Mutations in an antibody Fv directed at a phage gp6-like head-tail connector protein

Target, a phage gp6-like head-tail connector protein from Peptostreptococcaceae: MDLLSEVKDRLNVTWEYDDSKINSMIEEGKDFIISRVGRTDFEVEISARKILKEYCLYAWNGSIASFEDDFKSDILNLQLKHGLR

Starting Fv: VH: EVQLVQSGAEVKKPGASVKVSCKASGYTLTDSSMHWVRQAPGQGLEWIGGILPEYGYLKYRQKFQGRVTMTADTSTSTVYMELSSLRSEDTAVYYCARIELTEYLIYSLTYFDVWGQGTLVTVSS VL: DVQVTQSPSSLSASVGDRVTITCRSSQSLFEYNDKYDLSWYLHKPGKAPQLLIYEASTRFSGVPDRFSGSGSGTDFTLTISSLQPEDFATYYCMQSDYTPRTFGQGTKVEIK

Structure prediction before any mutation:
Amino acid sequence: MDLLSEVKDRLNVTWEYDDSKINSMIEEGKDFIISRVGRTDFEVEISARKILKEYCLYAWNGSIASFEDDFKSDILNLQLKHGLR
Amino acid sequence: EVQLVQSGAEVKKPGASVKVSCKASGYTLTDSSMHWVRQAPGQGLEWIGGILPEYGYLKYRQKFQGRVTMTADTSTSTVYMELSSLRSEDTAVYYCARIELTEYLIYSLTYFDVWGQGTLVTVSS
Amino acid sequence: DVQVTQSPSSLSASVGDRVTITCRSSQSLFEYNDKYDLSWYLHKPGKAPQLLIYEASTRFSGVPDRFSGSGSGTDFTLTISSLQPEDFATYYCMQSDYTPRTFGQGTKVEIK
């Protein structure tokens, strides 16, 4: 399942009208994560992909200001794992 | 003063195992990741793997997967590397090296600031 | 694995010479805030390696000003502006952006 379809499932979106908006949120989410943890392969890294989907949910619900605090431990864990790579 | 002190030289036969220790002093072991790097005679440096003692996370270079085991004992501030099924090409000086963890570390988890003195492991028949 | 190739493999130089060592990665390294996960080490026989430069261009604490690093993408350079007697050693770069971390093959700097 591609990333757009997975995010749409997470958002409970079944229509195509918002695909451009959701793709924009995906790109913003990738930038947010990469800026904090470095190079990230969202096709392979399950935890990064999960964090990205939750970013999109927060953005969709207008709650993005809370995202970093709510996912602080998840972001730190990814930073530590990337330090071992 | 931060120091990493390694166990002494070892002579082993092919097929045996070796366990090298690296004792940290001058800082709290869980404030770092610990890595092992080796240098065979006439060769360059080769990364073997690393451990995050606080979390127990491990990463081994693929060529060593199945032969290497890294562990940490935080009560003694010591990290261990065990290499099994030794071959003559495993003859090398083995170094431990740390990467310091900080609360503000987004991209600073990438370099070895402190190294142990090295442990010569000789594998000969 | 990402290959890291140093040039030259060895060189002979005199005290006071300017020395330049290059490091080329087979893959472009990730850039964030003008920083790259590439570091330089000095290694003398019988001694532990010593960190000189991290993040491509940042001098580690206590490292003399004669050492400098630069570069971007795939191409990185260590420069020793005026070689000193204690600088005769083997130098290694290391990339830490791709798993596994890989070192260059080393550059041996010998007295002429």
């Amino acid at each position: 399942m591609d990333l757009l379809s997975e995010v749409k499932d997470r958002l409970n979106v079944t229509w195509e009208y918002d695909d451009s908006k959701i793709n924009s949120m995906i790109e913003e989410g990738k930038d947010f994560i990469i800026s904090r943890v470095g190079r990230t392969d969202f096709e392979v890294e399950i935890s990064a992909r999960k964090i990205l989907k939750e970013y999109c949910l927060y953005a969709w619900n207008g709650s993005i200001a809370s995202f970093e605090d709510d996912f602080k431990s998840d972001i730190l864990n990814l930073q530590l794992k990337h330090g071992l790579r | 003063e931060v120091q990493l002190v390694q166990s002494g030289a070892e002579v082993k036969k092919p097929g045996a195992s070796v366990k090298v220790s690296c004792k940290a002093s001058g800082y709290t072991l869980t404030d770092s990741s610990m890595h092992w790097v080796r240098q065979a005679p006439g060769q360059g440096l080769e990364w073997i793997g690393g451990i995050l003692p606080e979390y127990g996370y491990l990463k081994y270079r693929q060529k060593f997967q199945g032969r290497v085991t890294m562990t940490a004992d935080t009560s003694t501030s010591t990290v261990y590397m065990e290499l099994s099924s030794l071959r003559s090409e495993d003859t090398a000086v083995y170094y431990c090296a740390r990467i310091e963890l900080t609360e503000y570390l987004i991209y600073s988890l990438t370099y070895f600031d402190v190294w142990g003195q090295g442990t010569l492991v000789t594998v000969s028949s | 694995d990402v290959q890291v190739t140093q040039s030259p493999s060895s060189l002979s130089a005199s005290v006071g010479d300017r020395v330049t060592i290059t490091c080329r990665s087979s893959q472009s390294l990730f850039e964030y805030n003008d920083k790259y996960d590439l570091s330089w080490y000095l290694h003398k026989p019988g001694k532990a390696p010593q960190l000189l430069i991290y993040e491509a261009s940042t001098r580690f604490s206590g490292v003399p000003d004669r050492f400098s690093g630069s570069g971007s993408g795939t191409d990185f350079t260590l420069t020793i502006s005026s070689l000193q007697p204690e600088d005769f050693a083997t130098y290694y770069c290391m990339q830490s952006d791709y798993t596994p971390r890989t070192f260059g093959q080393g550059t041996k700097v010998e007295i002429k």

The site comprised two helical stretches of the target and the loop residues following them, one around S35 to R39 and the other around Q79 to R85. Binder residues are marked HC (heavy chain) or LC (light chain) and numbered sequentially along each chain; unmarked residues belong to the target. All structures and changes in binding described here were computed, not measured.

(1) The first candidate carried HC L52I, at a CDR-H2 leucine that rested against L80 and L84. It ranked higher than the starting Fv and became the working design. Isoleucine kept both contacts, while HC Y55 reached L76, HC Y57 reached L84 and HC Y107 reached R36. Branching closer to the backbone may have helped the loops settle against the target.

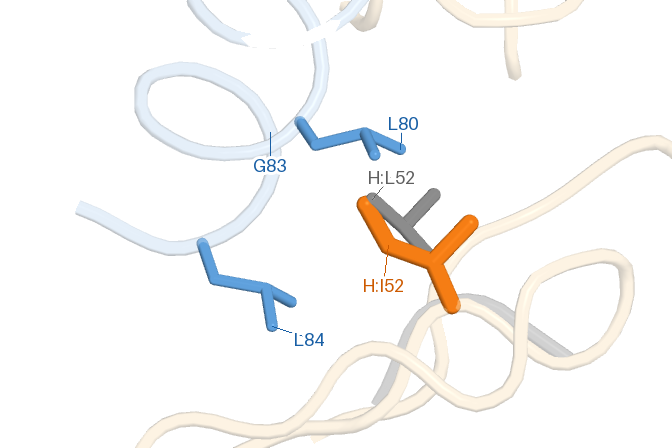
HC L52I near L80, G83 and L84, with the old binder overlaid on the new pose, the old side chain gray, the new one orange and target residues blue. Dashes in these pictures mark polar contacts in a single prediction; the text goes by what most predictions agree on, which may be fewer bonds.

(2) In HC S33V + HC L58T + HC T110H, the original serine grazed G83 and L84, the leucine grazed L84, and the threonine had no steady contact. This candidate ranked higher, and all three mutations were carried forward. In a shifted pose, HC V33 packed against L80, G83 and L84, and HC H110 against H82, while HC T58 stayed peripheral. HC H35 gained a hydrogen bond to the G83 backbone, and HC Y55 traded its packing for a bond to N77. Better coverage of the helix end probably helped, although no single mutation could be credited.

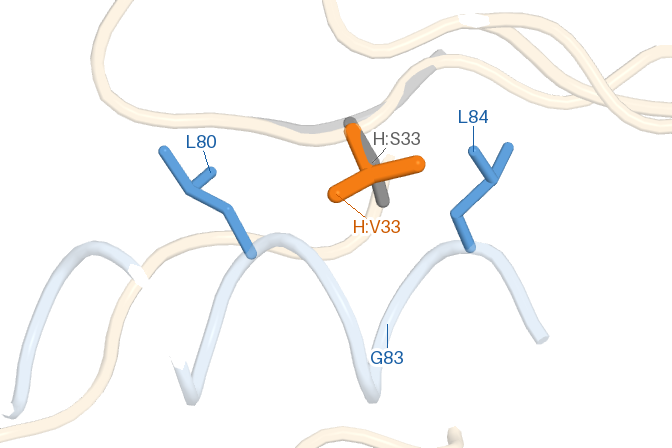
HC S33V beside L80, G83 and L84, with the old binder overlaid on the new pose.

(3) LC R101S replaced a CDR-L3 arginine that hydrogen-bonded to the backbone of G83 and R85. The result ranked far lower than the working design. Serine retained only the R85 bond, the pose shifted, and the bonds from HC H35 to G83 and HC Y55 to N77 disappeared. Arginine's reach and multiple donor groups probably anchored the end of the helix, where backbone carbonyls tend to be exposed.

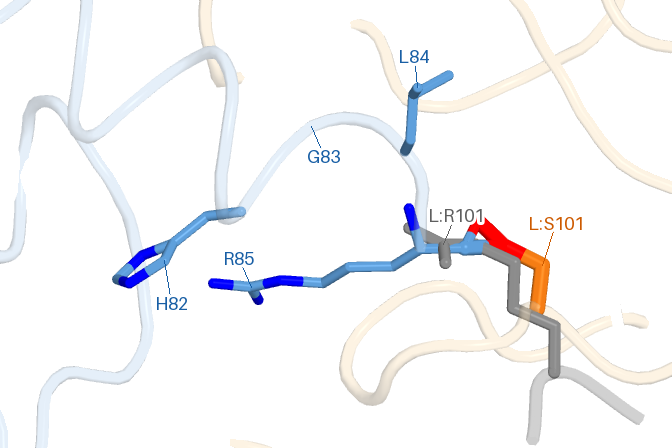
LC R101S with H82, G83, L84 and R85.

(4) HC Y55F removed the hydroxyl from a CDR-H2 tyrosine that hydrogen-bonded to N77. The ranking was essentially unchanged, and the mutation was not kept. Phenylalanine only brushed N77 and L80, and HC L101 lost its contact with L76, as did HC Y107 its backbone bond with S35. The N77 bond apparently contributed little.

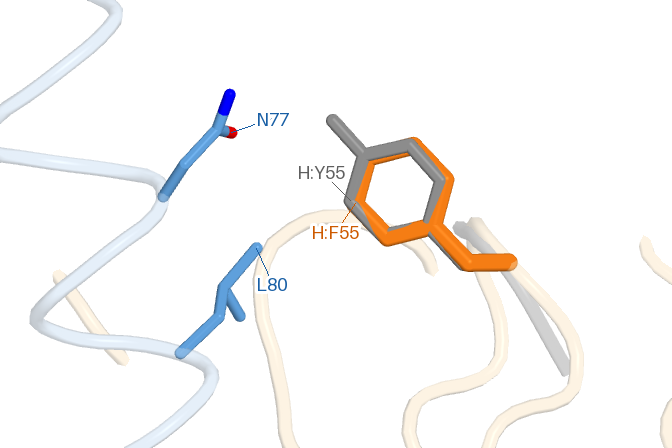
HC Y55F next to N77 and L80.

(5) HC L105W + HC I106A altered two CDR-H3 residues that lay lightly against R36, the isoleucine also skimming S35. The pair ranked about level with the working design and was set aside. Tryptophan packed against R36, and alanine kept the faint contacts of its predecessor. Extra packing on a flexible arginine may have been worth little.

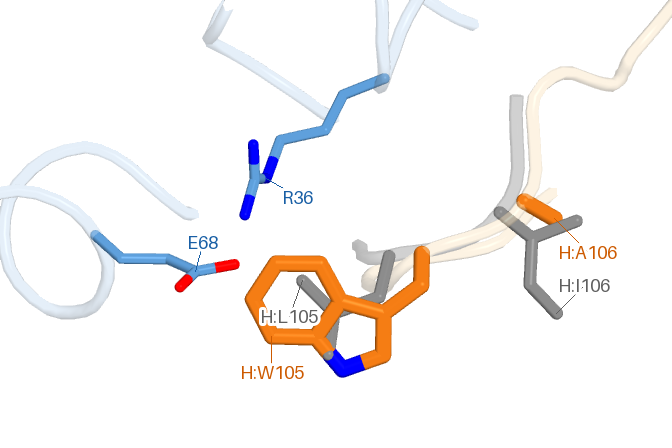
HC L105W + HC I106A with R36 and E68.

(6) The next candidate was HC L105W + LC Y32D. The leucine grazed R36, whereas the CDR-L1 tyrosine hydrogen-bonded to D31 and lay across D31, I34 and S35. It ranked lower. Tryptophan made only marginal contact with R36, and aspartate bonded to the R39 backbone; the HC Y107 bond with S35 and the LC T99 contact with R85 were lost. The likeliest cost was removal of the aromatic ring from the helix surface.

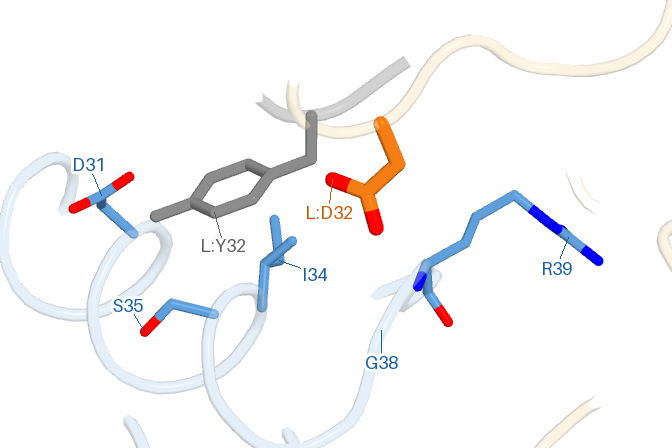
LC Y32D among D31, I34, S35, G38 and R39.

(7) HC L101Y + HC I106L changed a CDR-H3 leucine seated on L76, Q79 and L80, along with the isoleucine bordering S35 and R36. This combination ranked below the working design. Tyrosine hydrogen-bonded to the Q79 and G83 backbone and packed against Q79, L80 and G83, but no longer L76, while HC L106 leaned on R36. The added contacts did not explain the decline, and neither mutation was isolated.

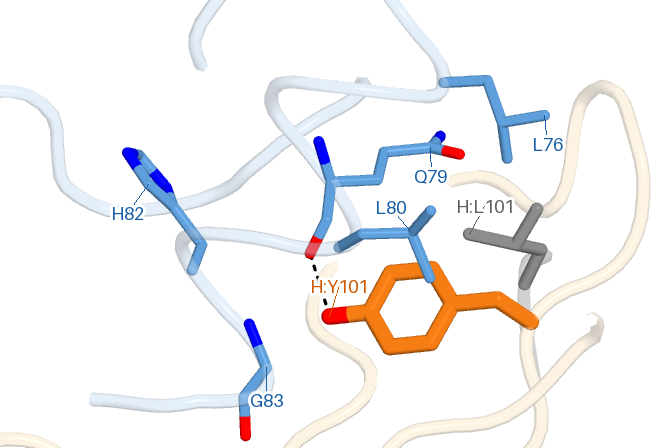
HC L101Y with L76, Q79, L80, H82 and G83.

(8) HC I106A alone shortened the side chain that skimmed S35 and R36. The rank hardly moved, and the working design stood. Alanine made the same slight contacts, suggesting that the bulk of isoleucine was dispensable and that the tryptophan in candidate 5 had also been roughly neutral.

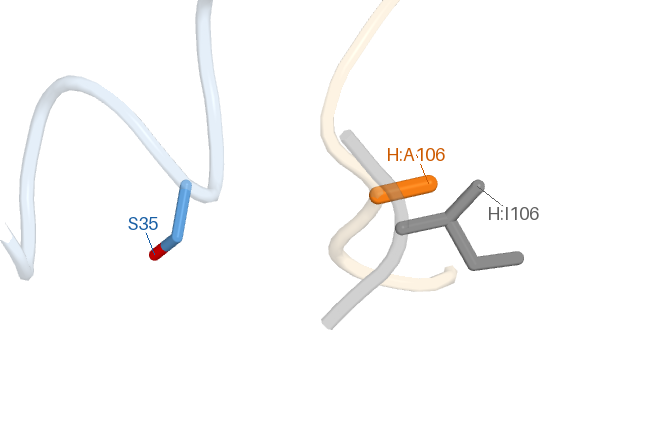
HC I106A beside S35.

(9) HC T30V + HC I106A combined that truncation near S35 and R36 with replacement of a CDR-H1 threonine that brushed L80. The candidate ranked higher and became the working design. Valine had no steady target contact, and alanine only grazed S35. Comparison with candidate 8 pointed to HC T30V, by itself or in concert with the alanine, but the contacts offered no reason for the gain.

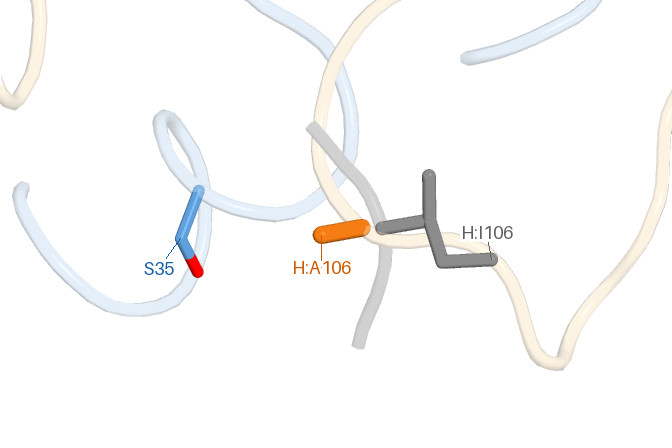
HC I106A and the target's S35.

(10) HC Y55F was tried on the updated working design, in which the tyrosine only skirted N77 and L80. It ranked about the same and was not adopted. Phenylalanine sat just as loosely, again suggesting that the hydroxyl mattered little.

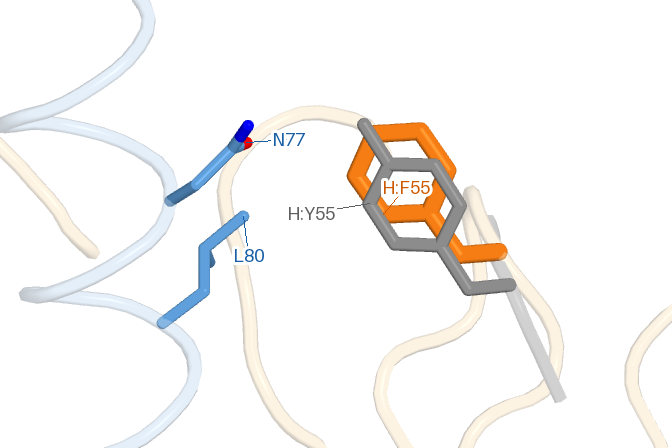
HC Y55F with N77 and L80.

(11) HC G56D + HC L105W changed a CDR-H2 glycine and the CDR-H3 leucine, neither of which now touched the target steadily. A lower ranking followed. Aspartate found no partner, tryptophan packed against R36 and E68, and LC Y32 lost its packing on D31, although HC Y55 and HC Y57 gained contacts. Since the tryptophan had seemed neutral earlier, replacing a flexible glycine may have strained its loop, but this was not tested separately.

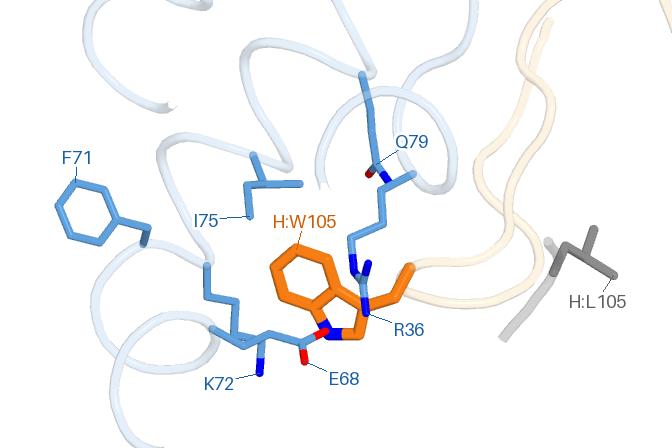
HC L105W near R36, E68, F71, K72, I75 and Q79, with the old binder overlaid on the new pose.

(12) LC D97L replaced a CDR-L3 aspartate that held R39 through a salt bridge, a backbone hydrogen bond and packing. The candidate ranked lower. Leucine preserved only the packing, and LC F30 came away from I34 and R39. New contacts from LC E31 to G38 and R39 apparently could not make up for the lost charge pair and its surroundings.

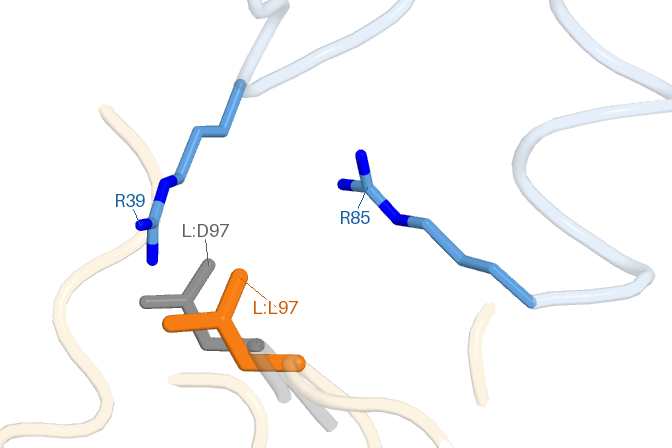
LC D97L with R39 and R85.

(13) HC D31M + HC S32M + LC R101L changed two CDR-H1 residues at the edge of L80 and the arginine bonded to the G83 and R85 backbone. It ranked far below the working design. HC M31 packed against L76 and L80, HC M32 remained marginal, and LC L101 made no steady contact; HC H35 also left L84. As in candidate 3, loss of the arginine was the probable cause, though the methionines could have contributed.

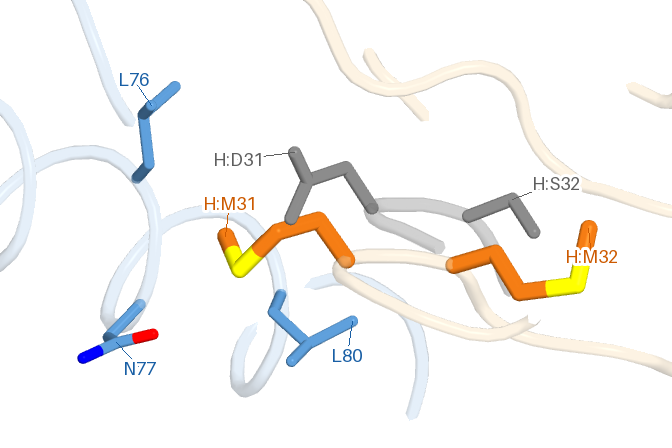
HC D31M + HC S32M near L76, N77 and L80.

(14) HC L105W + LC Y32D was applied to the current working design, where the leucine lacked steady contact and the tyrosine still bonded to D31 and covered D31, I34 and S35. This time the pair ranked much lower. Tryptophan reached E68, but aspartate had no stable partner, and packing by HC Y107, LC D97 and LC T99 was reduced. The absence of the R39 bond seen in candidate 6 may have deepened the loss.

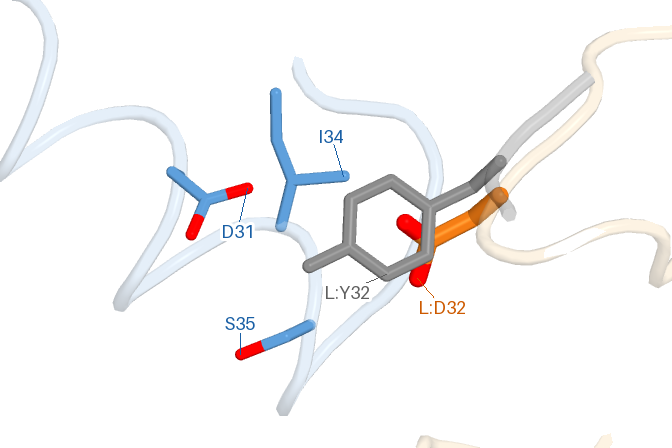
LC Y32D with D31, I34 and S35.

(15) LC Y32D + LC R101Q replaced both the tyrosine on D31, I34 and S35 and the arginine on G83 and R85. The candidate ranked far lower. Aspartate lay close to the like charge of D31, glutamine only brushed R85, and LC D97 lost its backbone bond to R39. The light chain's hold on both parts of the site had probably loosened, although each mutation's share was unresolved.

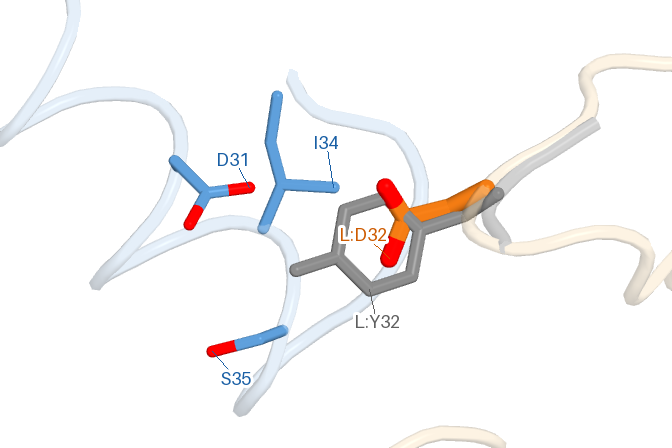
LC Y32D alongside D31, I34 and S35.

The best design overall was candidate 9, which carried HC T30V + HC S33V + HC L52I + HC L58T + HC I106A + HC T110H. It ranked far higher than the starting Fv, and its interface was predicted with moderate confidence.

Final Fv: VH: EVQLVQSGAEVKKPGASVKVSCKASGYTLVDSVMHWVRQAPGQGLEWIGGIIPEYGYTKYRQKFQGRVTMTADTSTSTVYMELSSLRSEDTAVYYCARIELTEYLAYSLHYFDVWGQGTLVTVSS VL: DVQVTQSPSSLSASVGDRVTITCRSSQSLFEYNDKYDLSWYLHKPGKAPQLLIYEASTRFSGVPDRFSGSGSGTDFTLTISSLQPEDFATYYCMQSDYTPRTFGQGTKVEIK

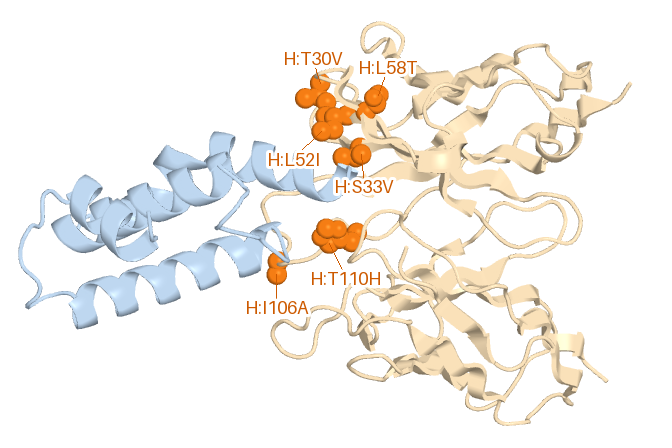
The final complex, with the target pale blue, the binder pale orange and side chains that differ from the start shown as orange spheres.

Along Q79 to L84, the predictions favored compact aliphatic side chains, namely HC V33, HC I52 and HC L101, with HC H110 against H82. They also favored hydrogen-bond donors facing the backbone at the end of that helix: HC H35 for G83 and, most clearly, the long arginine of LC R101 for G83 and R85. In the other part of the site, the preferred arrangement placed aromatic rings (LC Y32, LC F30 and HC Y107) around I34 and S35, and an acid, LC D97, against R39.

The predictions argued against shortening LC R101, removing the charge of LC D97, or replacing LC Y32 with an acid near D31. HC G56D and HC L101Y were also suspect, though each was tried only in combination. The hydroxyl of HC Y55 and bulk at HC positions 105 and 106 brought no evident gain in predicted binding, and added peripheral contacts did not compensate for losing a light-chain anchor.